Side-chain replacements in a minibinder against a primase/polymerase domain protein

The target is the DNA primase/polymerase bifunctional N-terminal domain-containing protein from Micromonosporaceae.

Target sequence: MRWTLRPFTSFERLRLRRAAGRFAGHGWPVTPGAYLAGRRFACDRAGCPTTGCHPADEHWERTASADPARIRRWWRRRPHAVLLATGHTFDALEVSAFLGLRVLGATRLHAGLGSTPPRVRGPVAVTPTARWMFLVRPGDPLRPELEERLDVVRHGPGSWVPAPPTRLPEGPVRWMVAPHECRWRLPDSYAVQAMLVDALGARRPATRALPRRPSTLHHAA

Starting binder sequence: SEEAERAEMLFRIVESPLPPSEHMELLRRRLAELEAAGKGDSEEAEVIREFLAEYEELRRARR

Here is the predicted structure of the unmutated complex.
């Protein structure tokens, strides 16, 4: 009743639909999210208590699709968030922006100076809430070094992630590495996990460079 | 959160379409701000120092 759509909202809806169609065209399952109305998300379900980003369809896990006809219907009226259903075509490894920056930042900042590129490339999305999502081949659990961290999350079956050009109240979701930059290829999950572990740095022992109280090395076997 | 704001600021510097020397100037200024605020041992400060060190290494290698 109170909210009013302007011509720019129709443009945003078409941008979101085009992106969803492109993801679907590469076999990535999509589900429409609640649409951003001001600073809150709305899904048009009666009595929905959720005000953050979330799937608009209550049965989204079953209905998530790469079917172009569904995409056109879902985005017919509202600028729904573009959500990618994980666990089937890909998983997403969600990490802190600082970890993501350690993996990819130097390559971006020093590109003109001959910096070494990462060994493995794949799509990487960035939220305005400082979360980086590395898209990888599905099915592999987190390695122990990553599983023990509270700030690393594997999105597999039953989960979803927002994709560009979805907007959150804090700003847009963006690509650090767009899917076309890696020809829509998904890297091996363990290869990406190895890069993340290496970027943590603190887990790579140096023979004599360990802290004054090396917790494991003073008990040399 | 404060940590999320710091990470977002650093990412915006990284994605800026600027020459490397201007990126480094922004990073040096940001690092100085963190140190003045008593946050010189923060994760943001550590990452910035790594970027600056890598830049200097690459710059020297071009000589």
């Amino acid at each position: 009743m109170r909210w009013t759509l302007r011509p720019f909202t129709s443009f945003e809806r078409l941008r979101l639909r085009r992106a969803a169609g492109r993801f679907a065209g590469h076999g990535w399952p999509v589900t429409p999210g609640a649409y951003l109305a001001g600073r809150r998300f709305a899904c048009d379900r009666a009595g929905c208590p959720t005000t953050g980003c979330h799937p608009a369809d209550e049965h989204w896990e079953r209905t998530a699709s790469a079917d172009p006809a569904r995409i056109r219907r879902w985005w017919r009226r509202r600028p729904h968030a573009v959500l990618l259903a994980t666990g089937h075509t890909f998983d997403a490894l969600e990490v802190s922006a600082f970890l993501g920056l350690r993996v990819l930042g130097a390559t971006r900042l020093h590109a003109g100076l001959g910096s070494t590129p990462p060994r493995v490339r794949g799509p990487v999305a960035v939220t305005p809430t400082a979360r980086w999502m590395f898209l990888v081949r599905p099915g592999d659990p987190l390695r122990p070094e990553l599983e023990e961290r509270l700030d690393v999350v594997r999105h597999g079956p039953g989960s979803w992630v927002p994709a560009p050009p979805t907007r959150l109240p804090e700003g847009p979701v963006r690509w650090m590495v767009a899917p076309h930059e890696c020809r829509w290829r998904l890297p091996d999950s363990y290869a990406v996990q190895a890069m993340l572990v290496d970027a943590l740095g603190a887990r790579r022992p140096a023979t004599r460079a360990l802290p004054r109280r090396p917790s494991t090395l003073h008990h040399a076997a | 959160s404060e940590e999320a704001e710091r990470a977002e600021m650093l990412f915006r510097i990284v994605e800026s379409p600027l020459p490397p020397s201007e990126h480094m100037e922004l990073l040096r200024r940001r690092l100085a701000e963190l140190e003045a605020a008593g946050k010189g041992d923060s994760e943001e400060a550590e990452v910035i120092r790594e970027f600056l060190a890598e830049y200097e290494e690459l710059r020297r290698a071009r000589r």

Every structure and effect on binding described here is a computed estimate, and none has been measured.

Suppose the first step introduces L10V into the starting binder. What happens to binding?

Prediction: Binding decreases sharply. Leu10, in the binder's first helix, rests against the target's Phe98 and Leu101, whereas the valine variant has no reliable placement on the target. Valine is also hydrophobic, but it may be too short, and it is less suited to a helix. The starting binder remains the parent, meaning the best design so far.

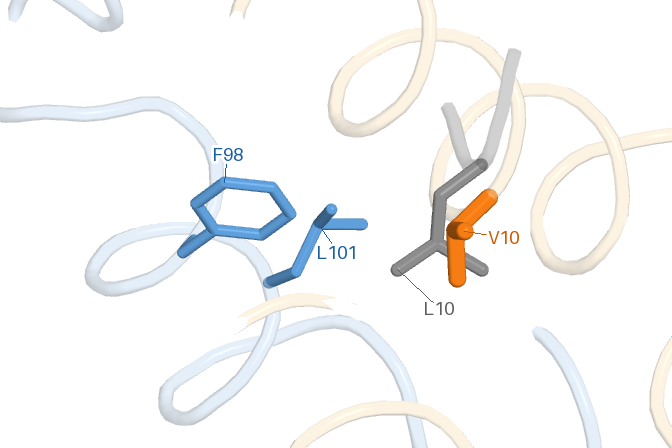
L10V laid onto the parent's pose, with the old side chain in gray, the new one in orange and the target's Phe98 and Leu101 in blue. Throughout, dashed lines are the polar contacts of just the one model drawn; the description keeps to bonds found in a majority of the models.

Is the A7S variant likely to gain or lose affinity for the target?

Prediction: It is likely to lose a great deal. The binder's Ala7, also in the first helix, lies against the target's Phe98. With serine, no dependable complex emerges, perhaps because a hydroxyl is costly to bury beside an aromatic ring. Ala7 stays.

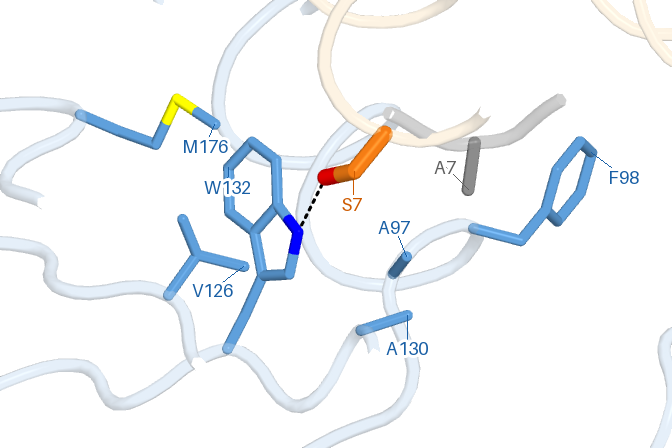
A7S among target residues including Ala97, Phe98 and Trp132.

Does I13M do anything to binding at all?

Prediction: Yes, it weakens it greatly. Ile13 in the binder's first helix only grazes the target's Leu109, yet the methionine variant cannot be placed with confidence. So slight a contact does not explain the loss. The parent is unchanged.

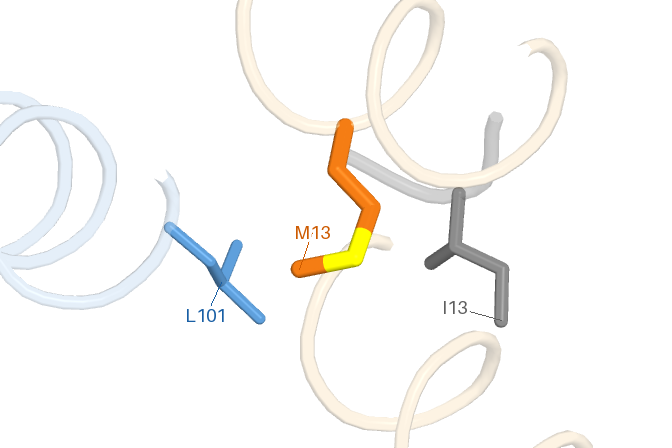
I13M, shown with the target's Leu101.

Does A4G improve binding, or is it a liability?

Prediction: It is a liability. Ala4, early in the binder's first helix, lightly brushes the target's Thr129 and Ala130, and with glycine the binding arrangement becomes uncertain. Glycine's flexible backbone may fray this end of the helix. Ala4 is kept.

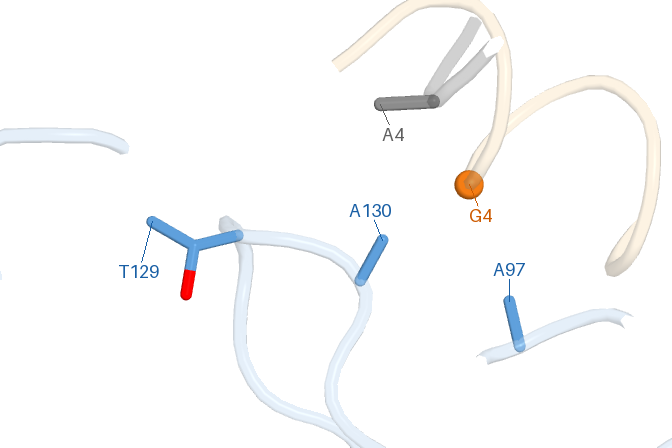
A4G with the target's Ala97, Thr129 and Ala130.

Does the binder bind the target better with A7Q?

Prediction: No, much worse. Where the binder's Ala7 sits against the target's Phe98, glutamine yields no convincing fit. Both a small and a larger polar replacement do badly, suggesting that this position needs a compact, nonpolar side chain. The parent stands.

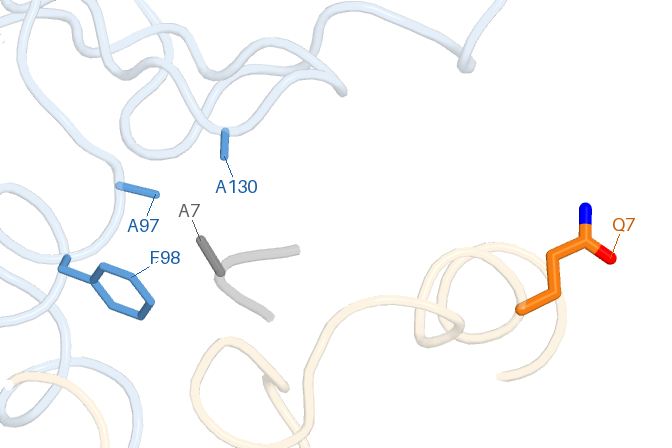
A7Q overlaid on the parent's pose, with the target's Ala97, Phe98 and Ala130.

Suppose the next step introduces E54I. What happens to binding?

Prediction: Binding increases greatly. Glu54, in the binder's third helix, only skims the target's Ala106 and His110, while isoleucine settles against both and against Leu109. A hydrophobic side chain probably suits this largely nonpolar helix face better than a carboxylate does. Elsewhere, the binder's Ala7 gains contact with the target's Leu101, and the binder's Glu15 comes near the target's similarly charged Glu181. This variant becomes the parent.

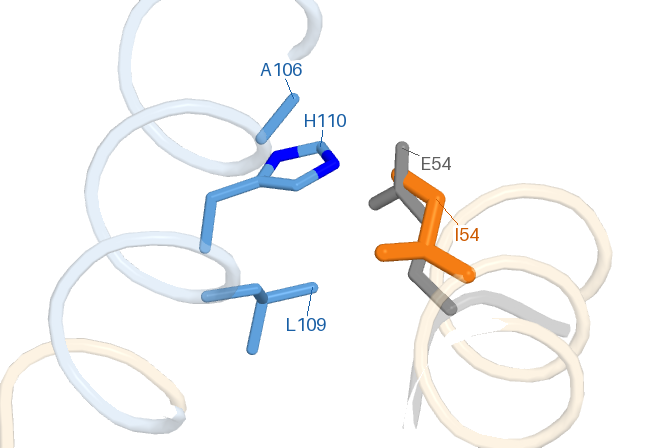
E54I with the target's Ala106, Leu109 and His110.

Is F51I likely to raise or lower affinity in this new parent?

Prediction: It is likely to lower it severely. Phe51, in the binder's third helix, spreads over the target's Leu101, Arg102, Gly105 and Leu109, and the isoleucine variant finds no settled position. The ring plausibly fills the hollow above the target's glycine in a way that a smaller, branched side chain cannot. Phe51 stays.

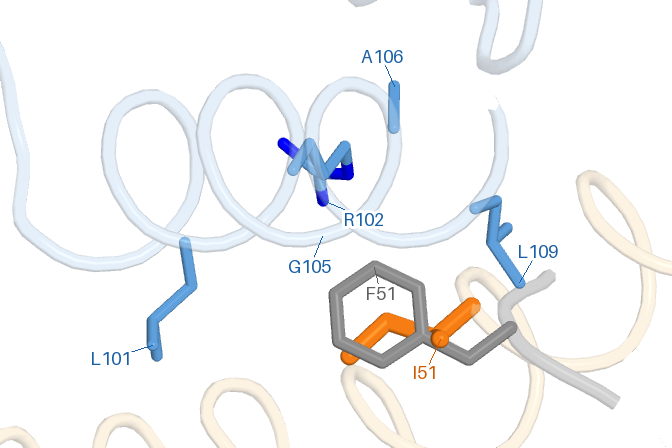
F51I among target residues including Leu101, Arg102, Gly105 and Leu109.

Does R12K have any effect on binding?

Prediction: Not really, it is neutral. Arg12, in the binder's first helix, hydrogen-bonds to the backbone of the target's Trp175 and Met176. Lysine gives up those bonds and sits near the target's positively charged Arg174, while the binder's Ala7 loses contact with the target's Leu101. Those particular hydrogen bonds therefore seem dispensable. With nothing gained, the parent keeps arginine.

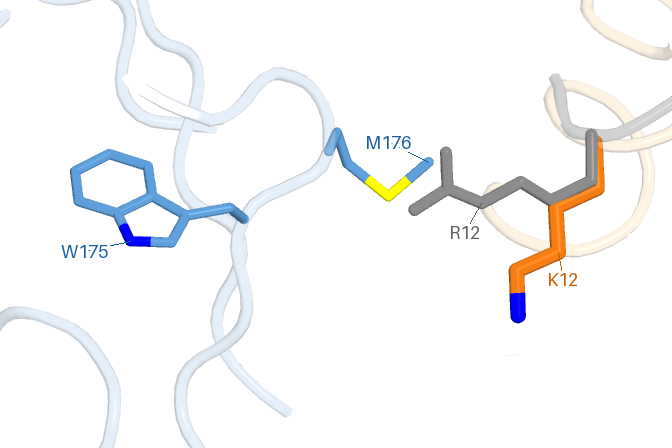
R12K with the target's Trp175 and Met176.

With Ile54 now in the binder, does L10V improve binding, or is it a liability?

Prediction: It is again a serious liability. The binder's Leu10 leans on the target's Leu101 in this parent, and valine once more leaves the complex poorly defined. Better packing along the third helix apparently cannot compensate. Leu10 is retained.

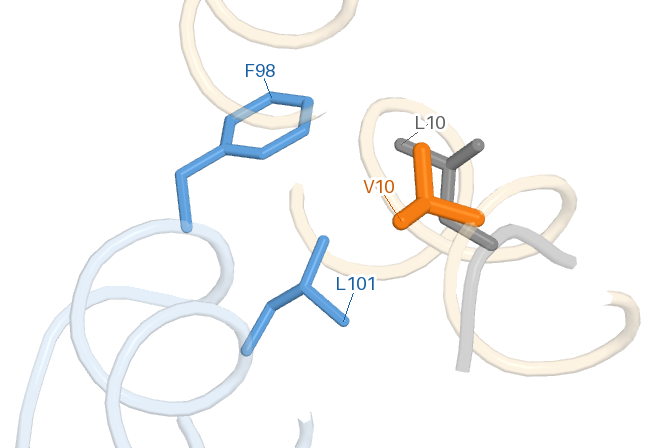
L10V superimposed on the parent's pose, with the target's Phe98 and Leu101.

Does the binder hold the target better with R12V?

Prediction: No, far worse. The parent's Arg12 reaches the backbone of the target's Trp175 and Met176, but the valine variant has no trustworthy placement. Since lysine is tolerated, the loss may reflect valine's short reach or its lack of charge. The replacement is dropped.

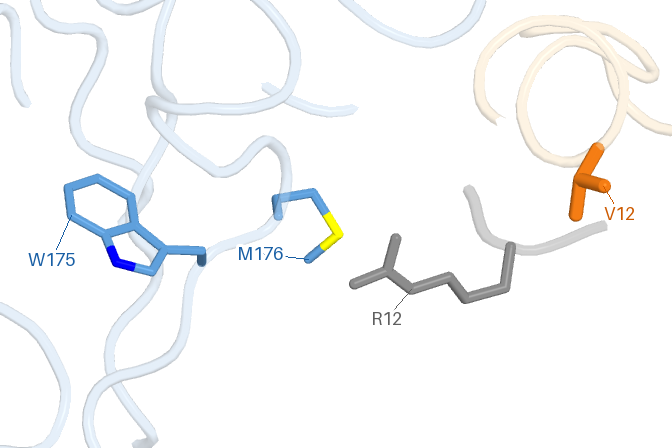
R12V laid onto the parent's pose, with the target's Trp175 and Met176.

Suppose R12M is introduced. What happens to binding?

Prediction: Binding decreases steeply. Methionine cannot donate the hydrogen bonds that arginine makes to the target's backbone, and no clear binding arrangement appears. It is long and flexible like lysine, so length alone seems insufficient. Positive charge, which valine also lacks, is the likelier requirement. Arg12 stays in the binder.

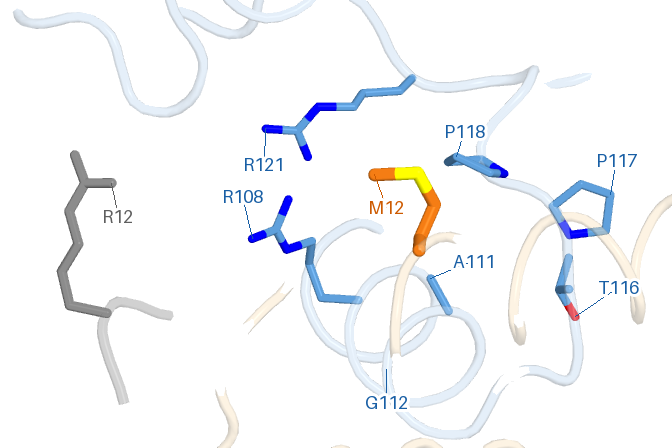
R12M overlaid on the parent's pose, with target residues including Arg108, Ala111 and Arg121.

Is the I54A variant likely to gain or lose affinity?

Prediction: It is likely to lose much of it. The binder's Ile54 covers the target's Ala106, Leu109 and His110, whereas the alanine variant cannot be positioned reliably. Being uncharged is apparently not enough here, and the side chain probably needs bulk to reach the target's helix. Ile54 is kept.

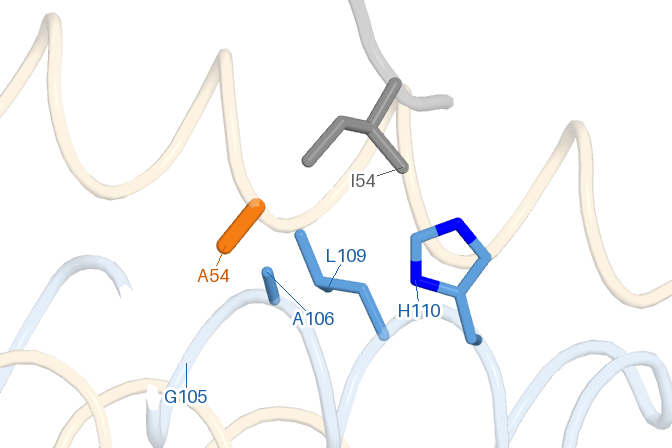
I54A on the parent's pose, with the target's Gly105, Ala106, Leu109 and His110.

Does H23Q change binding at all?

Prediction: Yes, it strengthens it. His23, in the binder's second helix, has no consistent contact with the target in this parent, and glutamine only just reaches the target's Leu109. The contacts do not account for the gain, which might come from how the binder's own helices fit together. The parent now carries E54I+H23Q.

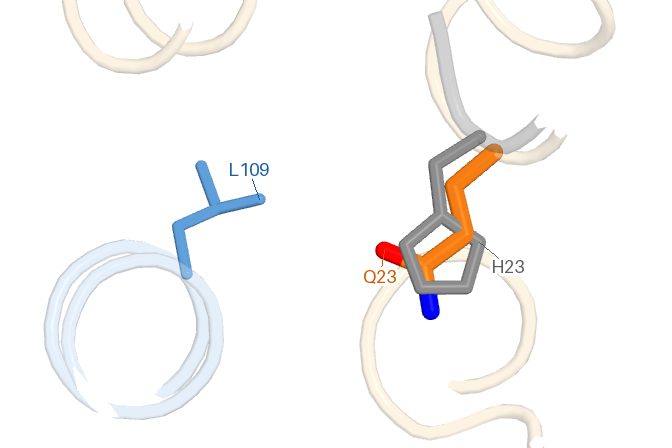
H23Q with the target's Leu109.

Does I54E help binding in this parent, or is it a liability?

Prediction: It is a liability. The binder's Ile54 lies against the target's Ala106 and Leu109. Glutamate keeps the Leu109 contact and hydrogen-bonds to the target's His110, but lets go of Ala106. The binder's Tyr55 also takes over from its Phe51 against Leu109. The new hydrogen bond seemingly does not repay the lost nonpolar packing, and Ile54 stays.

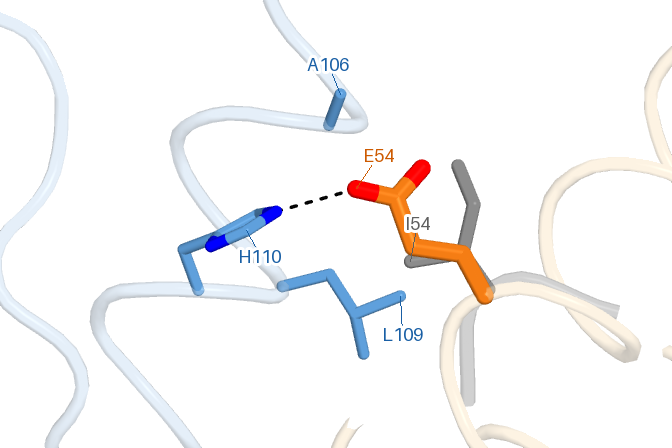
I54E with the target's Ala106, Leu109 and His110.

Does the binder bind the target better with E3T?

Prediction: No, about the same. Near the start of the binder's first helix, glutamate and threonine both touch the target's Phe98 and Ala130, suggesting that the charge matters little here. A salt bridge between the binder's Glu43 and the target's Arg102 disappears without evident cost. The parent keeps Glu3.

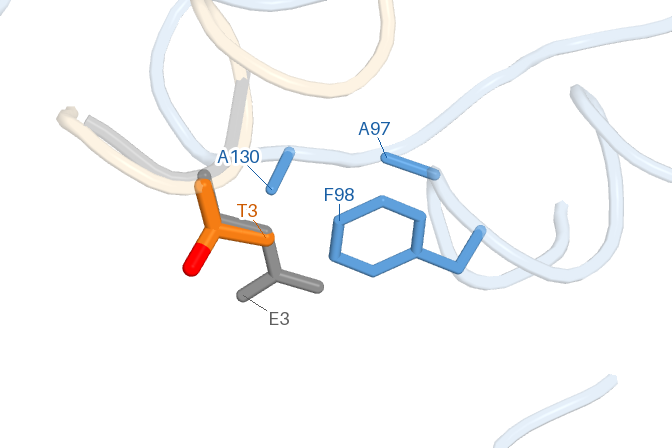
E3T with the target's Ala97, Phe98 and Ala130.

Suppose F11D is introduced. What happens to binding?

Prediction: Binding decreases drastically. Phe11, in the binder's first helix, nestles among the target's Leu101, Leu104, Trp132 and Met176. The aspartate variant gives no credible complex, probably because a short, charged side chain underfills this greasy pocket and must shed water to enter it. The parent is unchanged.

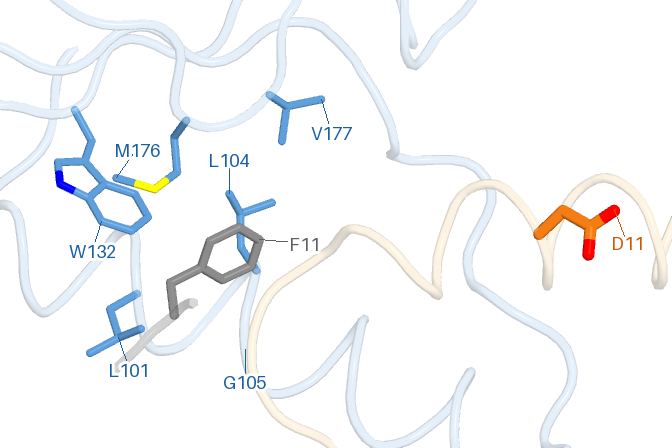
F11D laid onto the parent's pose, with target residues including Leu101, Leu104, Trp132 and Met176.

The best design overall carries E54I+H23Q and is predicted to bind far better than the starting binder, with a confidently modelled interface.

Final binder sequence: SEEAERAEMLFRIVESPLPPSEQMELLRRRLAELEAAGKGDSEEAEVIREFLAIYEELRRARR

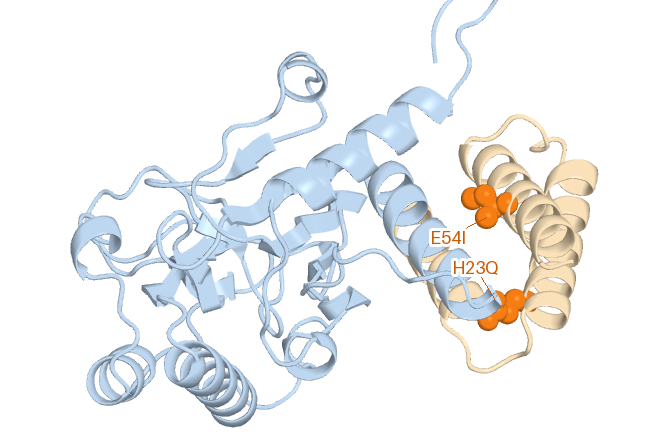
The whole final complex, with the target in pale blue, the binder in pale orange and the side chains changed by E54I+H23Q as orange spheres.

What does this target want from a binder?

The predictions favor well-fitted nonpolar side chains along the target's helical surface from Phe98 to Leu113. On the binder's first helix, that means a small Ala7 against the target's Phe98, Leu10 against its Leu101, and an aromatic Phe11 in the pocket lined by its Trp132 and Met176. On the third helix, it means the ring of Phe51 over the target's Gly105 and a bulky, hydrophobic Ile54 against its Ala106 and Leu109. The binder's Glu43, Glu46 and Glu50 form modelled salt bridges with the target's Arg102, though no step replaces them.

The predictions also favor a positive residue at binder position 12, glutamine at 23, and keeping Ala4 and Ile13, while position 3 accepts glutamate or threonine. They argue against polar replacements at 7, acidic ones at 11 and 54, smaller side chains at 10, 51 and 54, and glycine at 4.